# Editing a minibinder against bis(5'-nucleosyl)-tetraphosphatase

The target is bis(5'-nucleosyl)-tetraphosphatase [asymmetrical] from Endopterygota.

Target sequence: MVAKTAAGLVIFRRCTNMVQYLLLQTSYGEHHWTPPKGHVDPGETDEMVTALRETEEESGLVESDLKIYKDSKRILNYSVRGSPKTVIYWLAELINSNARVKLSEEHQDYKWLELEEACTFGNYSDMQEMLKYFDNFIKTKLPSNL

Starting binder sequence: QPPYVSDRFYRLLERAFRKALRRAGSGEDRVAEAVQAVLELVEGLVDDIEDEEIIEELLRAVEEALEEIPRQQ

All structures and binding effects described here are predicted by computation, not measured.

## Trial 1: D48E+I54L

The D48E+I54L variant's predicted affinity for the target falls far below that of the starting design, which remains the current lead. In that design, binder loop residue D48 forms a salt bridge with target K37, while I54 in the binder's third helix rests against target G29 and E30.

The variant cannot be placed reliably on the target, so its contacts are unknown. Glutamate keeps the charge but adds a methylene group, and leucine keeps the volume but moves the branch. Exact shape may therefore matter at one or both positions, though the effects cannot be separated.

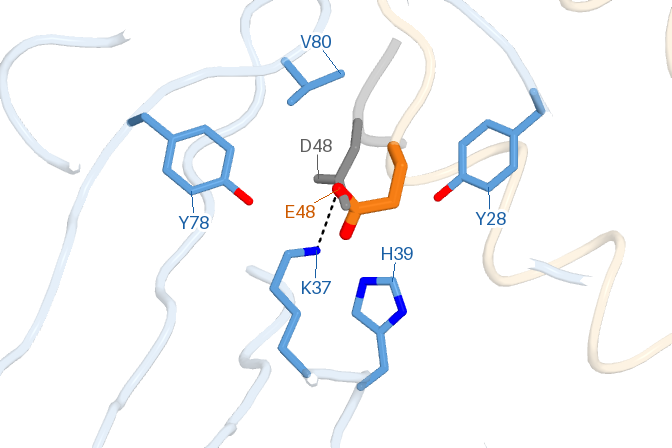
The D48E edit, with the old side chain in gray, the new one in orange, and target Y28, K37, H39, Y78 and V80 in blue. Throughout, dashed lines are the polar contacts of just the one model drawn; the text follows the consensus of the predictions, so the two can differ.

## Trial 2: F9N

The F9N variant is expected to bind the target far less avidly than the current lead, and it is set aside. F9, in the binder's first helix, lies against Y28 in a target loop. With asparagine there, no dependable bound arrangement emerges. A small polar amide probably cannot replace the broad nonpolar face that phenylalanine offers to a tyrosine ring.

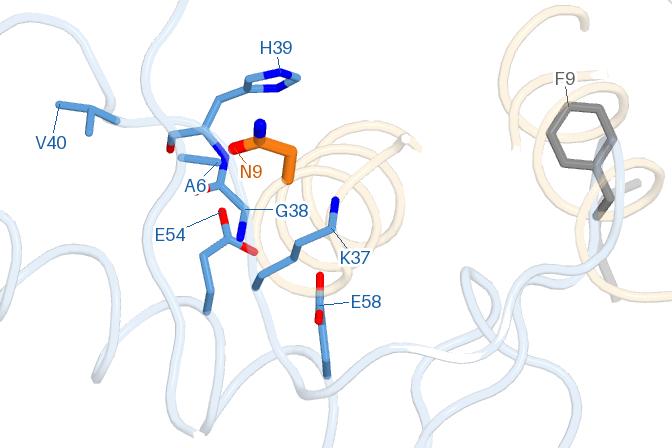
The F9N variant laid onto the earlier design's pose, with target residues including K37, H39, E54 and E58.

## Trial 3: G44N+V46L

Following G44N+V46L, the binder–target complex shows improved predicted binding, and the variant becomes the current lead. Both positions lie in the binder's second helix. G44 only grazes target H39, whereas N44 has a side chain to settle against it. L46 keeps the backbone hydrogen bond that V46 makes to target R81.

Elsewhere, binder Y4 gains packing against target G29, and binder R8 against target S27 and E105, while binder I49 loses its contact with G29. Fuller contact with H39 is a plausible source of the gain, but leucine also suits a helix better than valine does, and neither edit is tested alone.

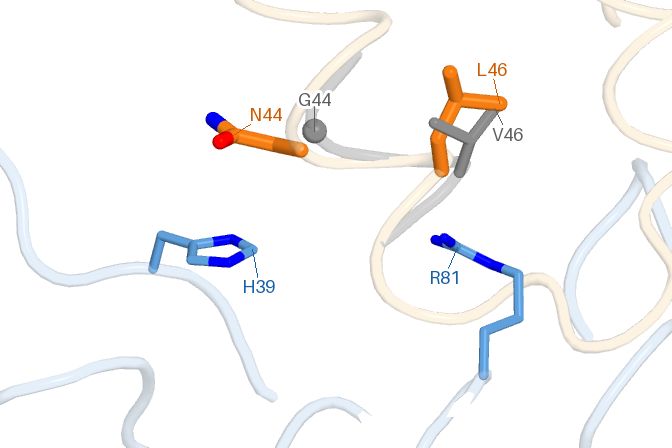
The G44N+V46L edits, shown with target H39 and R81.

## Trial 4: I55Q

The I55Q variant's computed affinity for the target is essentially maintained, and the current lead stays as it is. I55, in the binder's third helix, leans on target R81. Glutamine preserves that packing and adds a hydrogen bond to the same residue. Binder I49 also comes against target E30, and binder L58 against target Y28.

The added contacts bring no clear benefit, perhaps because the new hydrogen bond only replaces bonds that its partners would otherwise make with water.

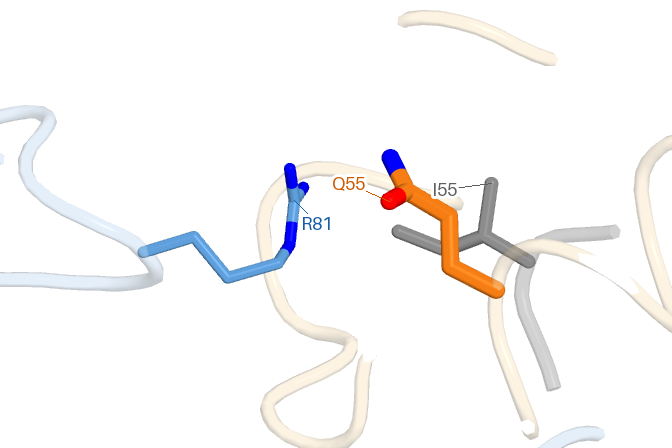
The I55Q edit beside target R81.

## Trial 5: I54K

The I54K variant is predicted to bind the target less avidly than the current lead, and it is not kept. Lysine, like isoleucine, lies against target G29 and E30, but it forms no salt bridge with the glutamate.

Binder D47 gains a salt bridge to target K4, binder D48 a hydrogen bond to target Y28, and binder I49 packing against G29. However, the binder's N-terminal loop loosens: P3 loses its backbone hydrogen bond to target H31, and Y4 loses both its packing and its backbone-to-backbone hydrogen bond with G29. These losses may outweigh the gains.

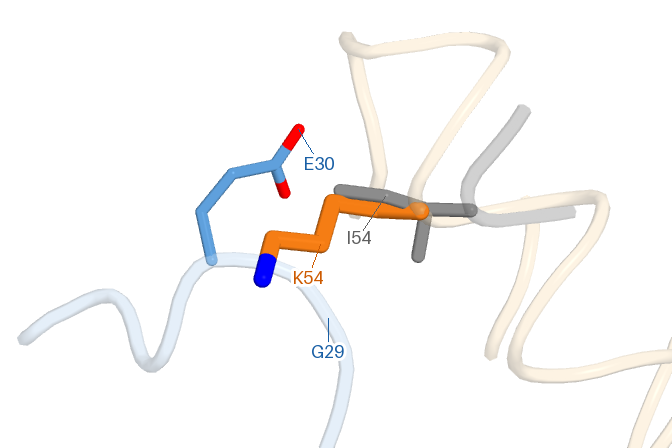
The I54K edit beside target G29 and E30.

## Trial 6: Y4E+I54M

Following Y4E+I54M, the complex shows severely impaired binding in the prediction, and neither edit is retained. In the current lead, binder Y4 packs against and pairs backbones with target G29, while binder I54 covers G29 and neighbouring E30. The variant yields no trustworthy pose.

Both edits thus bear on the same target loop. Glutamate removes an aromatic ring and may bring negative charge near E30, while methionine replaces a stiff, branched side chain with a flexible one. Either could be responsible.

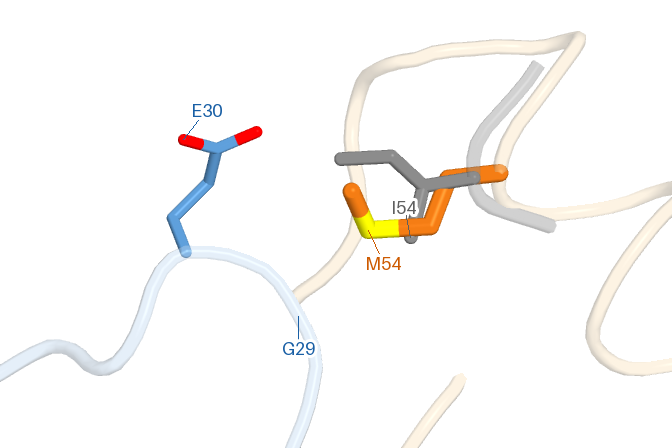
The I54M edit, shown with target G29 and E30.

## Trial 7: F9T

The F9T variant's modelled affinity for the target decreases sharply, so the current lead keeps F9. Where phenylalanine meets target Y28 in the lead, the threonine variant has no well-defined placement at all. Threonine is small, partly polar and a poor helix former. Its resemblance in outcome to asparagine suggests a shared cause, the loss of the ring.

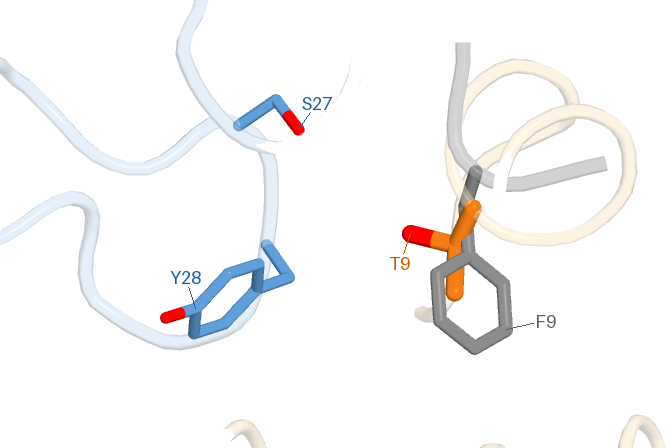
The F9T edit, shown with target S27 and Y28.

## Trial 8: S6T

The S6T variant is expected to bind the target much more avidly than the current lead. It takes over as lead, carrying S6T+G44N+V46L forward. Binder S6, in the loop before the first helix, hydrogen-bonds to the backbone of target S27 in the starting design, but only brushes that residue after trial 3. T6 restores the bond.

Binder L58 also gains packing against target Y28, while binder R8 gives up its packing against target E105. Threonine retains serine's hydroxyl and adds a methyl group that restricts its motion, which may hold the hydroxyl in a bonding orientation.

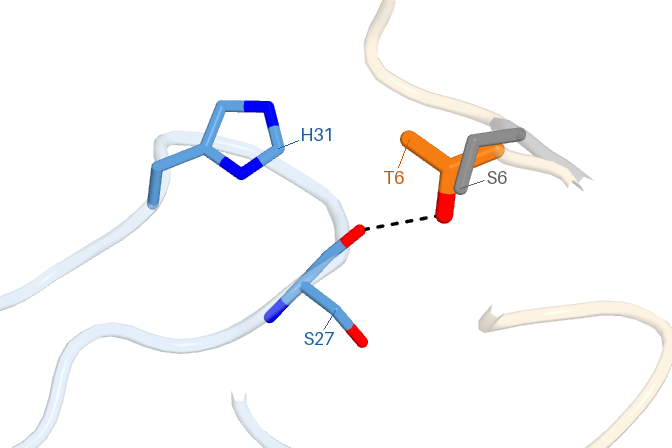
The S6T edit, shown with target S27 and H31.

## Trial 9: I49V

Following I49V, the complex shows essentially unchanged predicted binding, and the current lead stands. Binder loop residue I49 touches target Y28 and makes a backbone hydrogen bond to target R81. Valine, a carbon shorter, keeps the bond but no longer reaches Y28. Binder E50 also comes close to the like-charged target E30.

The packing at position 49 therefore seems dispensable, and the backbone bond survives a modest trimming of the side chain.

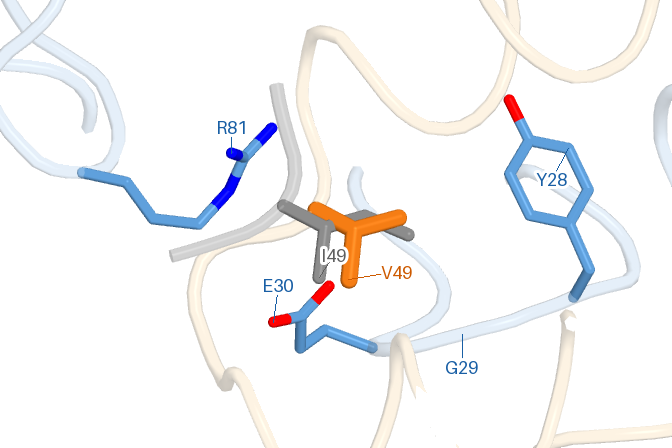
The I49V edit, shown with target Y28, G29, E30 and R81.

## Trial 10: F9R

The F9R variant's predicted affinity for the target drops steeply, and the edit is discarded. The phenyl ring that meets target Y28 is gone, and once more the binder finds no convincing position. Arginine is large and can stack on aromatic rings, yet it fares like asparagine and threonine. Bulk alone appears insufficient, and the site probably calls for an uncharged, hydrophobic surface.

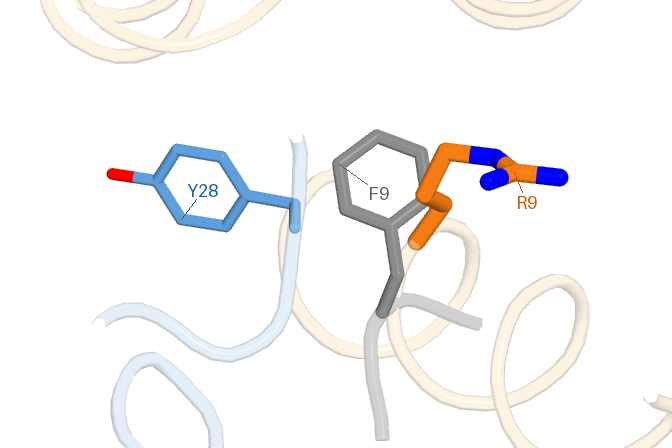
The F9R edit beside target Y28.

## Trial 11: L12F+L41R

The L12F+L41R variant is predicted to bind less avidly than the current lead, and it is not carried forward. In the binder's first helix, F12 rests on target E105 and E106 just as L12 does. In the second helix, L41 has no persistent target contact, and R41 only skims target E57 and E106.

The clearer change concerns the binder's nearby arginines. R8 and R11 lose their salt bridges to target E105, and R11 loses its packing there too. New packing of R8 against E105, and of binder F9 against target S27, apparently does not compensate. A bulkier residue at 12 or a charge at 41 could each shift the helices enough to cause this.

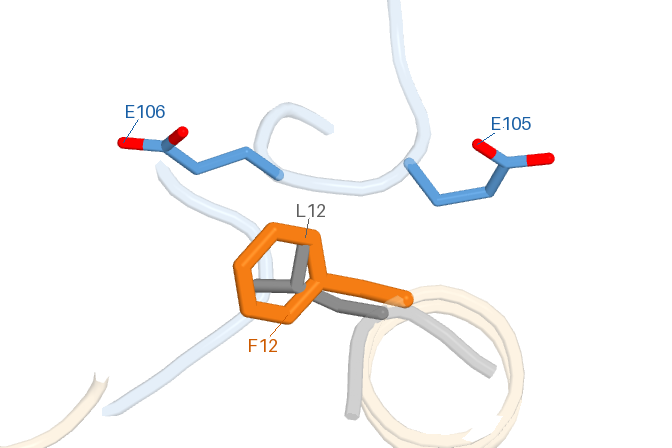
The L12F edit, shown with target E105 and E106.

## Trial 12: L45K+I54V

Following L45K+I54V, computed binding is greatly impaired, and the current lead is unchanged. L45, in the binder's second helix, packs against target Y28 and E106 and makes a backbone hydrogen bond to Y28. Lysine keeps the packing and adds a salt bridge to E106, but loses the hydrogen bond. Binder V54 meets target G29 and E30 as isoleucine does.

Binder R8 and R11 again lose their salt bridges to target E105, along with R11's packing. The new ion pair seems to be worth less than the interactions lost, although this trial alone cannot say which edit is responsible.

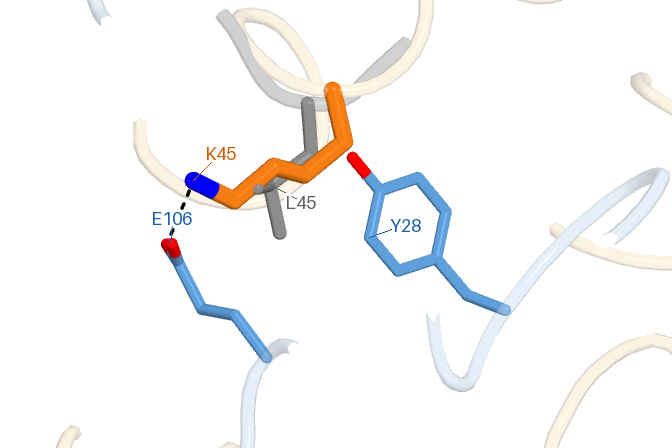
The L45K edit, shown with target Y28 and E106.

## Trial 13: I54V

The I54V variant's affinity for the target is predicted to be maintained, and the current lead keeps I54. Valine preserves the contact with target G29 and E30. Like isoleucine, and unlike lysine, it is nonpolar and branched at the beta carbon, which may explain the tolerance. The result also points to L45K as the main cause of the decline in trial 12.

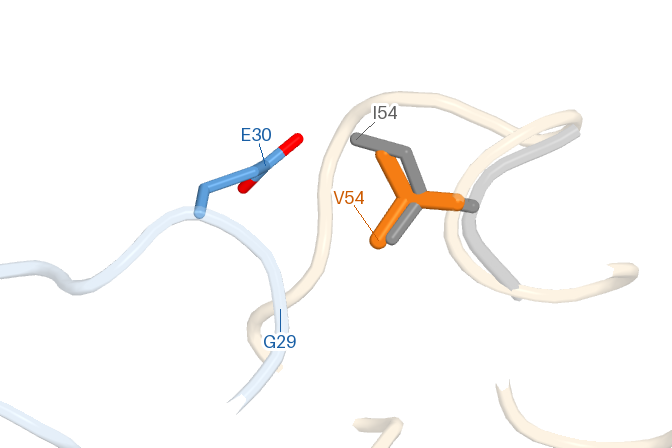
The I54V edit beside target G29 and E30.

## Trial 14: L45M

The L45M variant is expected to bind the target far less avidly than the current lead, and it is dropped. Methionine still touches target Y28, but lacks leucine's backbone hydrogen bond to it and no longer packs against target E106. Binder I49 also loses contact with Y28.

Since methionine is itself nonpolar, hydrophobicity seems not to be enough. Leucine's forked shape may fit between Y28 and E106 in a way that unbranched methionine and lysine cannot reproduce.

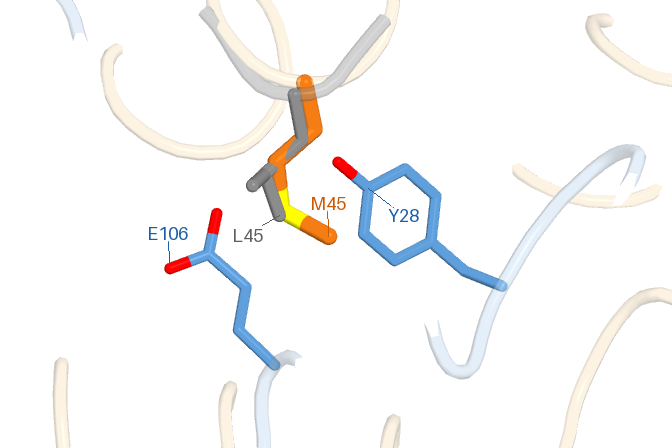
The L45M edit, shown with target Y28 and E106.

## Trial 15: F9N

Following F9N, now made in the S6T+G44N+V46L background, the complex shows heavily impaired predicted binding, and the current lead is retained. As in trial 2, replacing the ring that contacts target Y28 leaves no reliable bound structure. The gains made elsewhere do not appear to lessen the binder's dependence on F9.

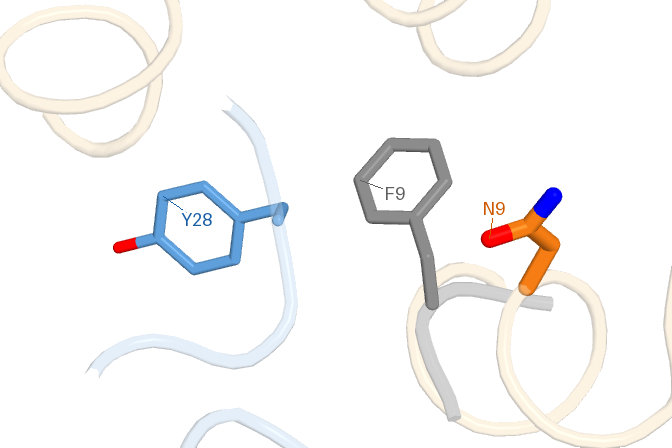
The F9N edit beside target Y28.

## Trial 16: G27E+L45K

The G27E+L45K variant's modelled affinity for the target decreases greatly, and neither edit is adopted. Binder position 27 lies in a loop and makes no lasting target contact as either glycine or glutamate. Binder K45 again packs against target Y28 and E106, gaining the salt bridge to E106 and losing the backbone hydrogen bond to Y28.

The salt bridges from binder R8 and R11 to target E105 disappear as before, as does R11's packing. This repetition of trial 12 implicates L45K, although an effect of G27E on the binder's fold cannot be excluded.

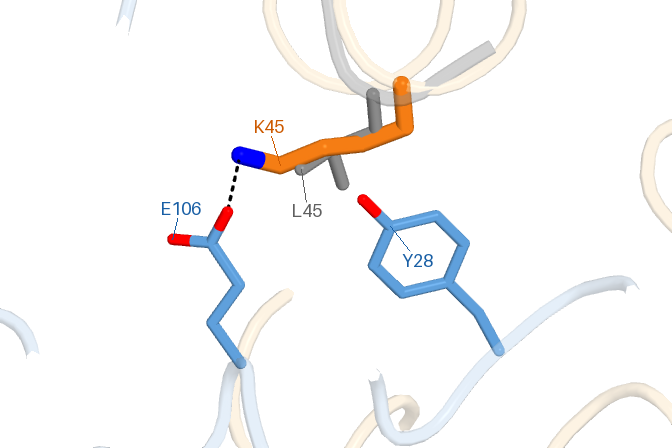
The L45K edit of G27E+L45K, shown with target Y28 and E106.

## The final design

The best design overall is S6T+G44N+V46L. It is predicted to bind far better than the starting design, and its interface is modelled with confidence.

Final binder sequence: QPPYVTDRFYRLLERAFRKALRRAGSGEDRVAEAVQAVLELVENLLDDIEDEEIIEELLRAVEEALEEIPRQQ

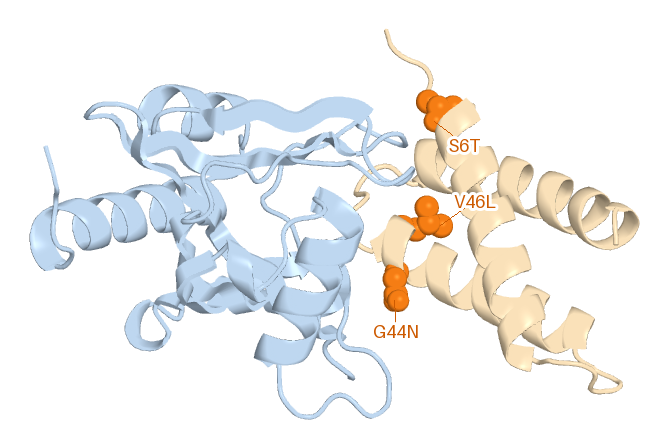
The whole final complex, with the target in pale blue, the binder in pale orange and the side chains from S6T+G44N+V46L as orange spheres.

## What the target wants from a binder

The predictions favor closely fitted nonpolar side chains around target Y28, above all phenylalanine at binder position 9 and leucine at 45. Along the same target loop, they favor threonine at binder position 6 to bond with the S27 backbone, and isoleucine or valine at 54 against G29 and E30. The hold of binder P3 and Y4 on target H31 and G29 also seems worth preserving.

Around this centre, the favored design matches charges. Binder R8, R11 and R15 pair with target E105, while binder E43, D47 and D48 pair with target K4, K85 and K37, respectively. Binder N44 and L46, favored as a pair, meet target H39 and R81. There is some latitude at binder positions 49 and 55, which accept valine and glutamine, respectively, without clear gain.

The predictions argue against polar or charged replacements for F9, methionine or lysine at 45, and lysine at 54. They also disfavor D48E+I54L, Y4E+I54M and L12F+L41R, without singling out an edit in any pair. On this surface, a new salt bridge is not expected to help when it comes at the cost of established backbone hydrogen bonds or the arginine contacts with target E105.